The target is a thiol-disulfide isomerase from Bacillales.

Target sequence: MELTFYGRPNCALCDEGKRVLALAIEGTAVTINYINIEDDDFLHEKYMVMIPVVTKGEEVIQYGQLDYVTLVEAISS

Starting antibody, numbered sequentially along each chain: VH: EVQLVESGGGLVQPDGSLRLSCAVSGYTGSKVEVDNWIRQTPGKGLEWVASVIGSSYTNYNPSVKGRITISRDGSKNTFYLQMNSLRAEDTAVYYCAKELYLDNTFGIEVWGQGTLVTVSS VL: DIQLTQSPSSLSASVGDRVTITCRASKSVSLVLTNFLNWYQQKPGRAPKLLIYAASTLQSGVPSRFSGSGSGTHFTLTISSLQPEDFATYYCQQSLMYPLTFGQGTKVEIK

A model of the two together, with the target as the first chain:
Amino acid sequence: MELTFYGRPNCALCDEGKRVLALAIEGTAVTINYINIEDDDFLHEKYMVMIPVVTKGEEVIQYGQLDYVTLVEAISS
Amino acid sequence: EVQLVESGGGLVQPDGSLRLSCAVSGYTGSKVEVDNWIRQTPGKGLEWVASVIGSSYTNYNPSVKGRITISRDGSKNTFYLQMNSLRAEDTAVYYCAKELYLDNTFGIEVWGQGTLVTVSS
Amino acid sequence: DIQLTQSPSSLSASVGDRVTITCRASKSVSLVLTNFLNWYQQKPGRAPKLLIYAASTLQSGVPSRFSGSGSGTHFTLTISSLQPEDFATYYCQQSLMYPLTFGQGTKVEIK
Repeated sequence: MELTFYGRPNCALCDEGKRVLALAIEGTAVTINYINIEDDDFLHEKYMVMIPVVTKGEEVIQYGQLDYVTLVEAISS
Repeated sequence: EVQLVESGGGLVQPDGSLRLSCAVSGYTGSKVEVDNWIRQTPGKGLEWVASVIGSSYTNYNPSVKGRITISRDGSKNTFYLQMNSLRAEDTAVYYCAKELYLDNTFGIEVWGQGTLVTVSS
Repeated sequence: DIQLTQSPSSLSASVGDRVTITCRASKSVSLVLTNFLNWYQQKPGRAPKLLIYAASTLQSGVPSRFSGSGSGTHFTLTISSLQPEDFATYYCQQSLMYPLTFGQGTKVEIK
């Protein structure tokens, strides 16, 4: 399973979200693809008010203030 | 076991440029790796400069914003620090380092030996 | 930014002494019951070496005379019986948020 983390620098929720996501995937086979939305105008427009955003494919798993329990449940199902 | 070796340090004039390289050998086995540059100034402690995660997700210390760029080659065996418009306060020993995921946290487990950058006064 | 302040800035001690160093953060470095606070040892002319991560977990190969404790904004590093090889400078570092920050260091010297 691969998840994608969309964020940007100078984003406190993104910094915290990266840590929460790392804790949630511990002991799993899950990998994370990290994307800075500032590098793509389409992604910036799509996600700029939502970041951080965690997706599986095109499905948004969670965004904004990432919650550990929610992430663990999403990757366990 | 992983080893990091810095190169490219030396003496440079104010407003000059340098490119530091970090050669990576070995394998960490860590799921998440963050490549970092950390500097230590004479008489001061340690200061984080920049990091990159994945191919291009970068963060910079505000103190170096706009003058310094971290990058990683496609092989991930080498990463770089491009330093422009150098000032006297940039004089420091520069370490490349790998921040690894360690049992519920991140820690800077692997450090290079350091390379001295001196901006002439 | 999260500022880290160590105390003391330096100390003199003898072999066998118990040494305690404190690190105070300007904001909590705890998240999801995890403390994003690490301790490093640095000897002259050498790179820092990770001693303790997550406030209290010893890195592999670190002697058990080193211990760490604390949470939130207040942390301590303790050396229960100082050895000759422990004379060095010690740094705390937070890994929760960018910019990553270090304490100013505590130099432990021979009395």

Every structure here is computed, so read each effect on binding as a prediction rather than a measurement.

## Design 1

Heavy Asn104 grazes target Leu23 and Glu26, while light Leu31 packs against target Glu16 and Val20. What does heavy N104I with light L31Q do? It is predicted to bind far worse than the start, with no reliable pose. Polar glutamine may suit Val20 poorly, though either mutation could be responsible.

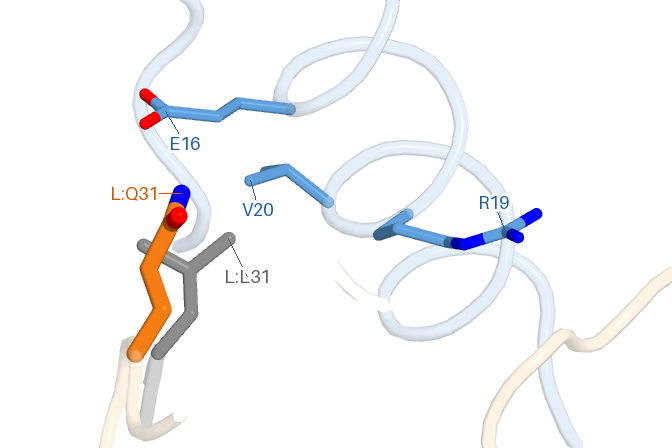
Light L31Q, overlaid on the earlier pose, with the old side chain gray, the new one orange and target Glu16, Arg19 and Val20 blue. Only one of the repeated predictions is pictured each time, with dashes for its possible hydrogen bonds; the description keeps to bonds found in a majority of the models.

## Design 2

Heavy Asn59 brushes target Pro9, Asn10 and Asp15, heavy Leu100 has no steady contact, and heavy Tyr101 packs on target Ala22 and Glu26, hydrogen-bonding to the latter. How does heavy N59D/L100V/Y101F fare? It scores below the start, and its placement is uncertain. The new aspartate might repel Asp15.

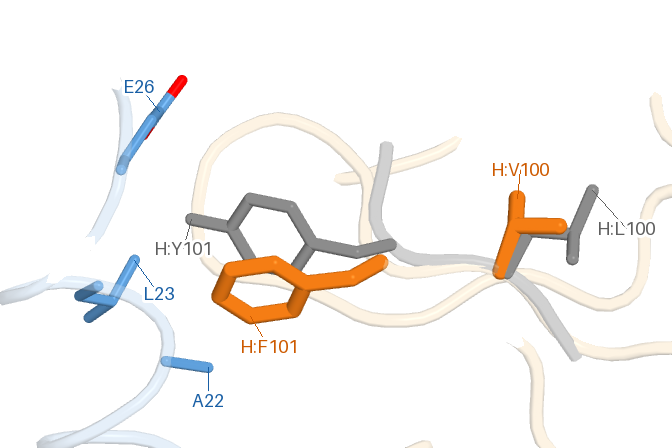
Heavy Y101F/L100V, overlaid on the earlier pose, near target Ala22, Leu23 and Glu26.

## Design 3

What follows from heavy F106V with light L96R, given that heavy Phe106 lies against target Arg19 and Ala22 and light Leu96 skims target Asp15 and Arg19? Predicted binding is far worse, and no clear pose emerges. Valine gives up a broad packing surface, and arginine may bring positive charge too near Arg19.

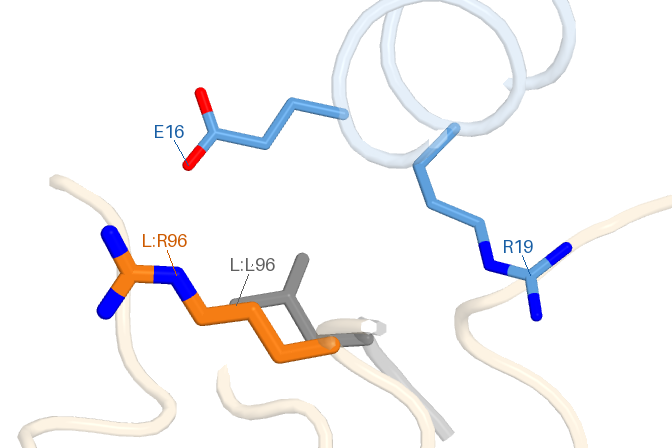
Light L96R, overlaid on the earlier pose, near target Glu16 and Arg19.

## Design 4

Heavy Ile53 rests on target Tyr34, and heavy Tyr101 meets target Ala22 and Glu26. Where does heavy I53V/Y101F land? It scores far above the start and becomes the current lead. Val53 still meets Tyr34, while Phe101 loses the hydrogen bond but adds packing on target Leu23. A nonpolar ring plausibly suits this helix face, although the mutations share the credit. Design 2's setback now seems likelier to involve its other mutations.

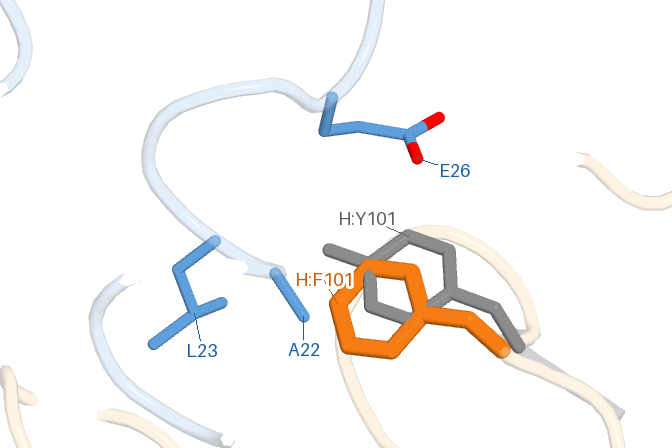
Heavy Y101F beside target Ala22, Leu23 and Glu26.

## Design 5

Heavy Val53 touches target Tyr34, while heavy Phe101 and Phe106 cover target Arg19, Ala22, Leu23 and Glu26. What happens with heavy V53T/F101Y/F106D? The design is far inferior to the current lead by the score and lacks a dependable pose. Each mutation adds polarity, which probably undermines the packing.

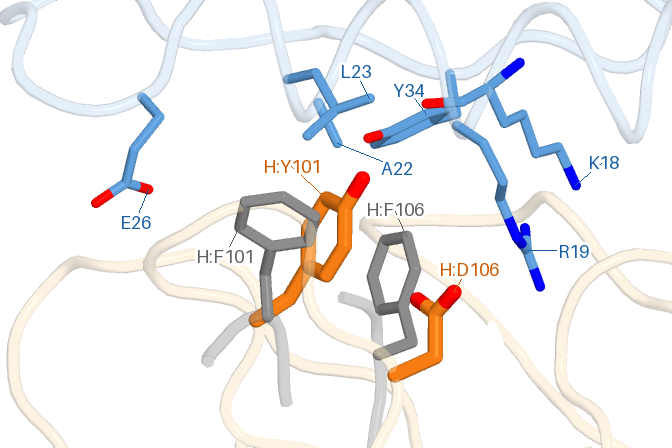
Heavy F101Y/F106D, overlaid on the earlier pose, near target Arg19, Ala22, Leu23 and Glu26.

## Design 6

Heavy Ser56 just reaches target Asp39, and light Met97 packs on target Ala12. How does heavy S56R with light M97V compare? It is predicted to bind far worse. The antibody sits differently: Val97 keeps Ala12, but Arg56 meets target Ile25 and hydrogen-bonds to the backbone of target Thr28 and Val30. The long arginine may not fit the original arrangement.

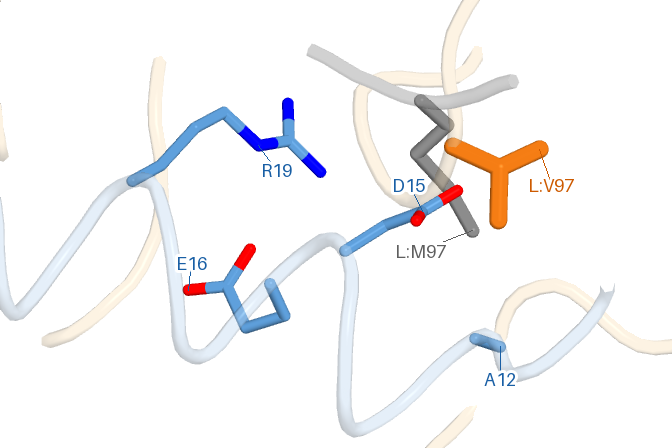
Light M97V with target Ala12, Asp15, Glu16 and Arg19.

## Design 7

Heavy Asn59 brushes target Pro9, Asn10, Asp15 and Lys18, and heavy Phe106 covers target Arg19 and Ala22. What comes of heavy N59T/F106Y? It scores far below the current lead. The pose shifts, Thr59 has no steady partner, and Tyr106 only grazes target Leu23. Heavy Lys31 and Tyr57 also lose contacts. Perhaps the pocket at heavy 106 cannot accommodate a hydroxyl.

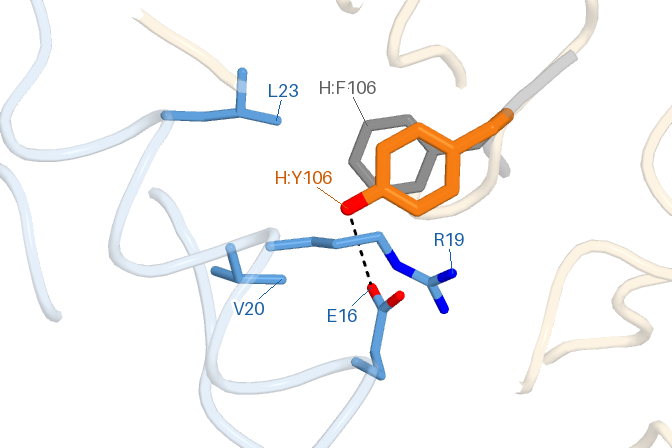
Heavy F106Y, with the old binder overlaid on the new pose, near target Arg19, Val20 and Leu23.

## Design 8

Heavy Asp103 sits near the like-charged target Glu26. Light Thr34 skims target Leu23, and light Tyr98 packs on target Asp15, bonding to it through its backbone. What is the effect of heavy D103N with light T34N/Y98T? This design is superior by the score and becomes the current lead. Asn103 removes the like-charge pairing, Asn34 packs on Leu23, and Thr98 keeps the old contacts while adding a side-chain hydrogen bond to Asp15. Any of these could contribute.

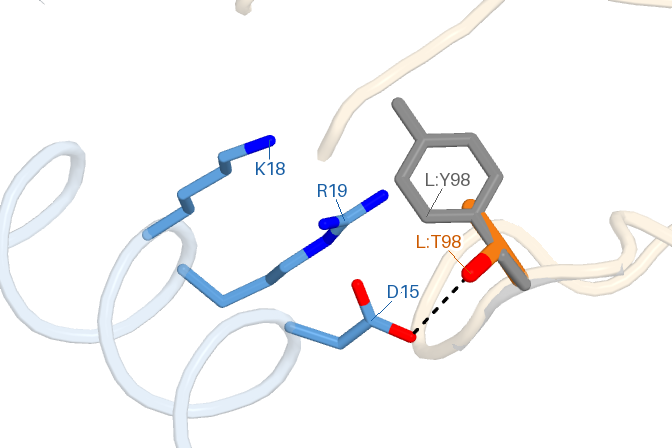
Light Y98T with target Asp15, Lys18 and Arg19.

## Design 9

Heavy Lys31 hydrogen-bonds to the backbone of target Ile25, Thr28 and Val30. Heavy Tyr57 spreads across target Phe5, Gly7, Arg8, Lys18 and Tyr34 through Asn36, and light Thr98 holds target Asp15. What about heavy K31W/Y57V with light T98H? Predicted binding is far worse, with no trustworthy pose. Tryptophan probably cannot reproduce lysine's hydrogen bonds, nor valine the ring's coverage.

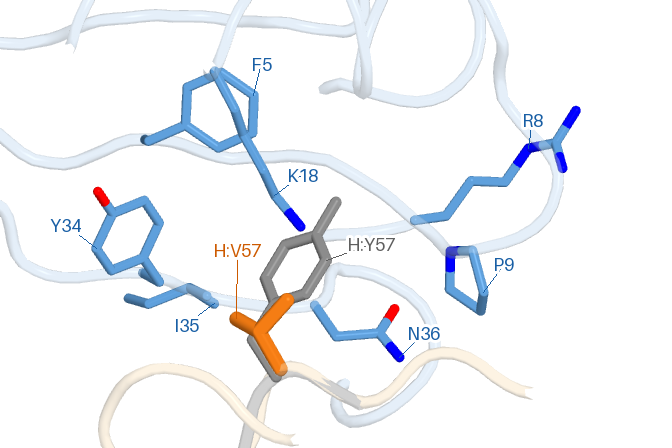
Heavy Y57V, overlaid on the earlier pose, near target Phe5, Arg8, Tyr34 and Asn36.

## Design 10

Heavy Val34 has no steady contact, and heavy Asn104 grazes target Leu23. What does heavy V34D/N104G bring? It scores about level with the current lead, which stays. Asp34 forms a salt bridge with target Lys18, and Gly104 skims target Leu23 and Glu26. Heavy Tyr57 loses packing on target Arg8 and Lys18, which may cancel the bridge's benefit.

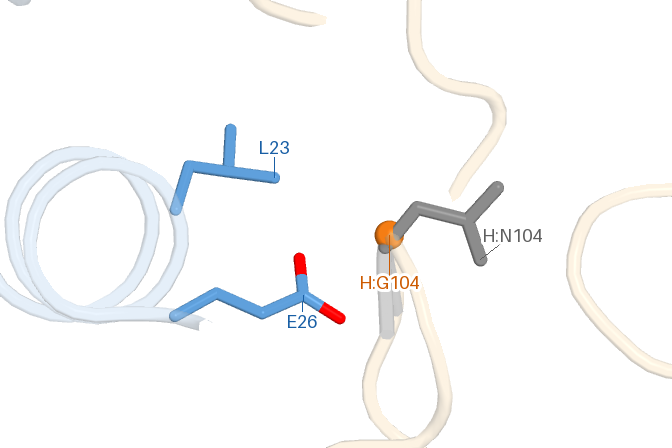
Heavy N104G beside target Leu23 and Glu26.

## Design 11

Heavy Tyr57 covers the target's strands, heavy Thr58 brushes target Pro9, and heavy Phe101 lies on target Ala22, Leu23 and Glu26. How does heavy Y57L/T58V/F101W do? It is predicted to bind far worse, and the pose is unresolved. Leucine lacks a flat ring, and tryptophan may crowd the helix.

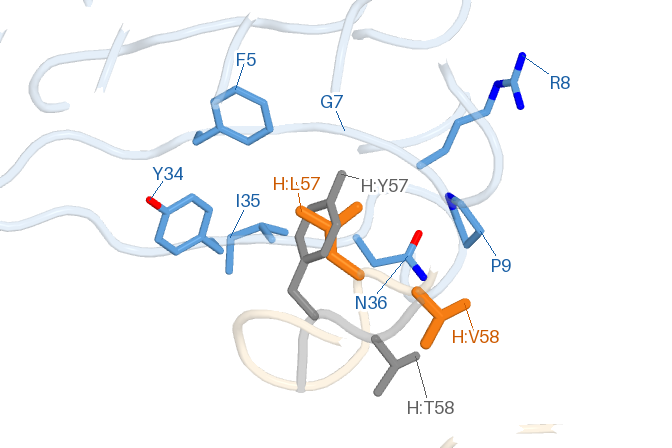
Heavy Y57L/T58V near target Phe5, Arg8, Pro9 and Tyr34.

## Design 12

Heavy Ser30 has no steady partner, heavy Tyr57 both packs and hydrogen-bonds to target Arg8's backbone, and light Ser95 bonds through its backbone to target Arg19. What results from heavy S30N/Y57F with light S95A? The score is essentially unchanged, so the current lead stays. Asn30 remains unengaged, Ala95 keeps the backbone bond, and Phe57 retains the packing without the hydrogen bond. The ring seems to matter more than its hydroxyl.

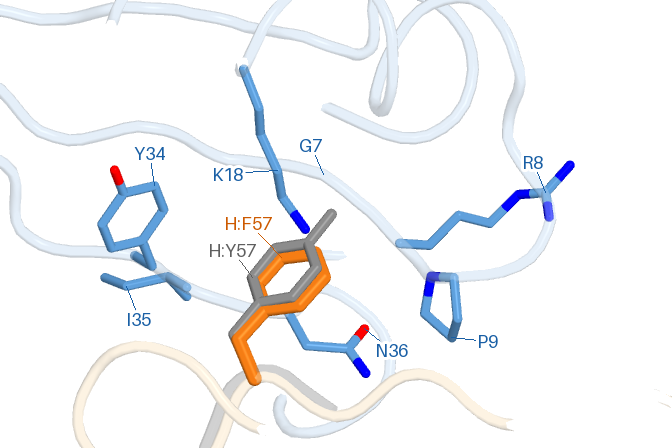
Heavy Y57F with target Gly7, Arg8, Tyr34 and Asn36.

## Design 13

Heavy Thr28 also has no steady contact. What if heavy T28L accompanies heavy Y57F on the target's strands and light S95A at target Arg19? The design roughly ties the current lead and is not carried forward. Leu28 finds no partner and the other two behave as before, suggesting that heavy 28 contributes little.

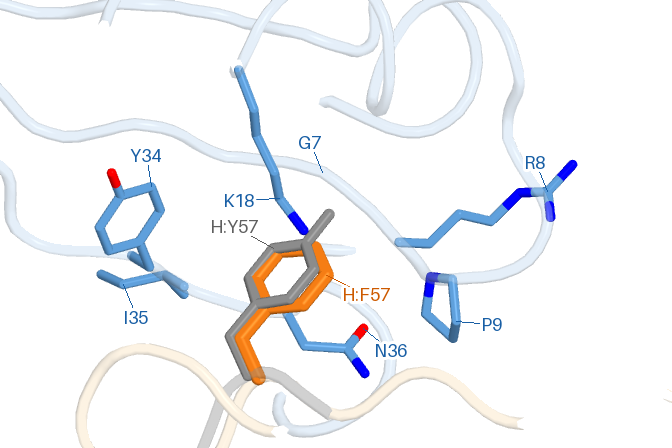
Heavy Y57F near target Arg8, Lys18, Tyr34 and Ile35.

## Design 14

Heavy Leu102 makes no steady target contact, unlike the broadly packed heavy Tyr57. Where does heavy Y57F/L102T stand? It is inferior by the score. Thr102 stays unengaged, but Phe57 loses target Phe5, heavy Lys31 loses its bond to target Val30, and heavy Phe101 slips off target Ala22 and Leu23. Heavy Asn104 and Phe106 pick up Leu23 instead. Since Y57F was tolerated earlier, Leu102 may help shape its loop.

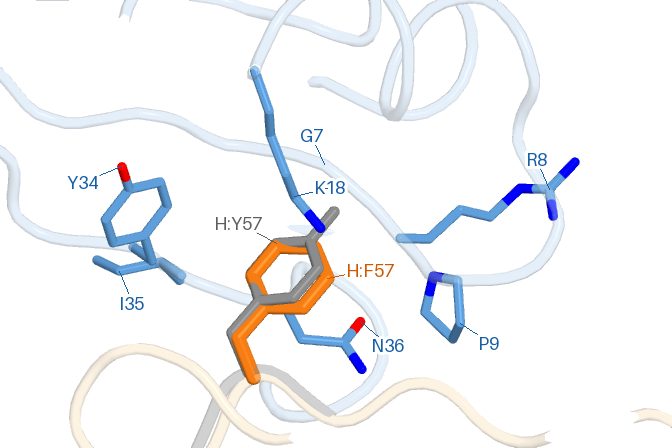
Heavy Y57F beside target Gly7, Arg8, Pro9 and Tyr34.

## Design 15

Heavy Phe101 and Phe106 share target Ala22, the first also reaching target Leu23 and Glu26 and the second target Arg19. What does heavy F101Y/F106L do? It scores far below the current lead. Tyr101 only grazes Ala22, and Leu106 only skims Arg19. Heavy Glu99 gains a salt bridge to Arg19, but heavy Lys31 and light Leu96 lose hydrogen bonds. The bridge apparently cannot make up for the looser fit.

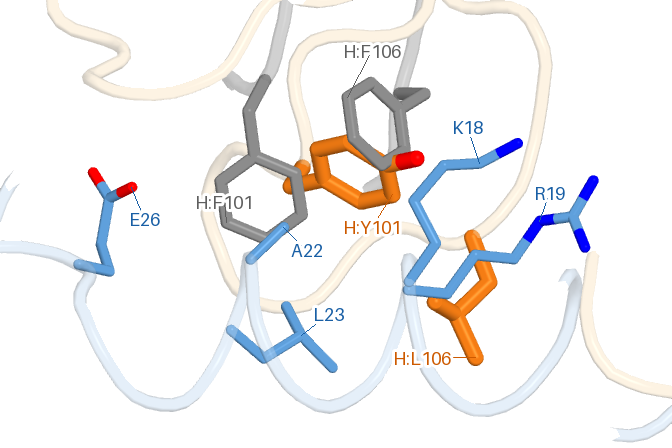
Heavy F101Y/F106L with target Arg19, Ala22, Leu23 and Glu26.

## Design 16

Heavy Tyr57 spans the target's strands, light Val32 packs on target Leu23 and Tyr68, and light Phe36 on target Arg19. How does heavy Y57P with light V32M/F36Y fare? It is predicted to bind far worse and has no settled pose. Proline removes the aromatic surface and may distort the loop, though the larger light-chain residues could also interfere.

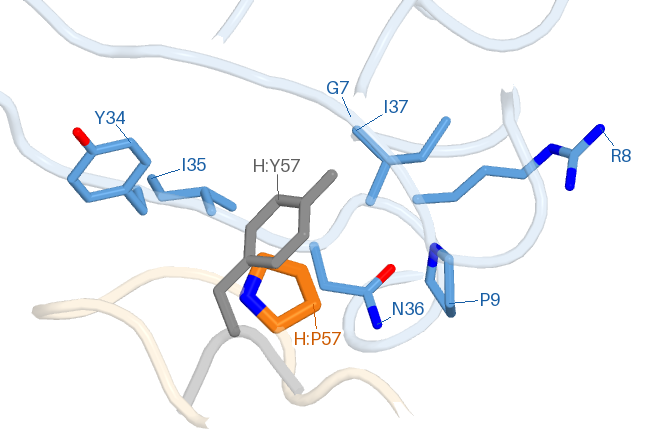
Heavy Y57P, overlaid on the earlier pose, near target Gly7, Arg8, Tyr34 and Asn36.

## What the predictions favor

Design 8 is the best overall, combining heavy I53V/Y101F/D103N with light T34N/Y98T. It scores far above the start, and its predicted interface is confident.

Its sequence: VH: EVQLVESGGGLVQPDGSLRLSCAVSGYTGSKVEVDNWIRQTPGKGLEWVASVVGSSYTNYNPSVKGRITISRDGSKNTFYLQMNSLRAEDTAVYYCAKELFLNNTFGIEVWGQGTLVTVSS VL: DIQLTQSPSSLSASVGDRVTITCRASKSVSLVLNNFLNWYQQKPGRAPKLLIYAASTLQSGVPSRFSGSGSGTHFTLTISSLQPEDFATYYCQQSLMTPLTFGQGTKVEIK

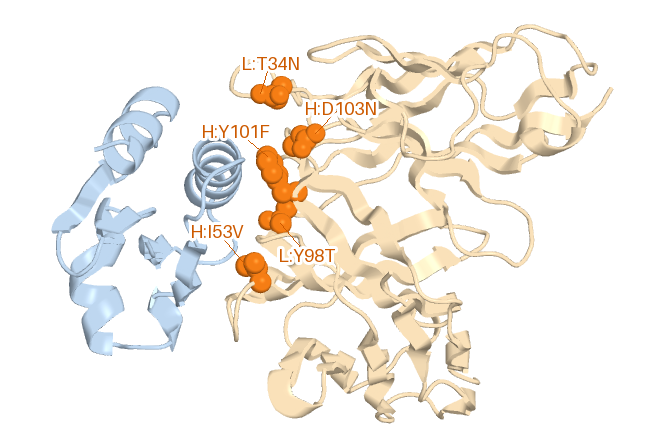
The final complex, with the target pale blue, the antibody pale orange and side chains that differ from the start as orange spheres.

The predictions favor phenylalanines at heavy 101 and 106, against the target helix bearing Arg19, Ala22, Leu23 and Glu26. Heavy 57 needs an aromatic ring across the strands, either tyrosine or phenylalanine, with valine at heavy 53 against target Tyr34. Light Leu31, Val32 and Phe36 supply further nonpolar packing.

Among polar contacts, the predictions favor heavy Lys31 reaching the target backbone, light Thr98 bonding to target Asp15, the backbones of light 95 and 96 holding target Arg19, and a neutral heavy 103 beside target Glu26.

They argue against replacing heavy Phe106, removing the ring at heavy 57, placing like charges together or trading packing for a salt bridge. Because mutations always came in groups, each single-position preference remains an inference.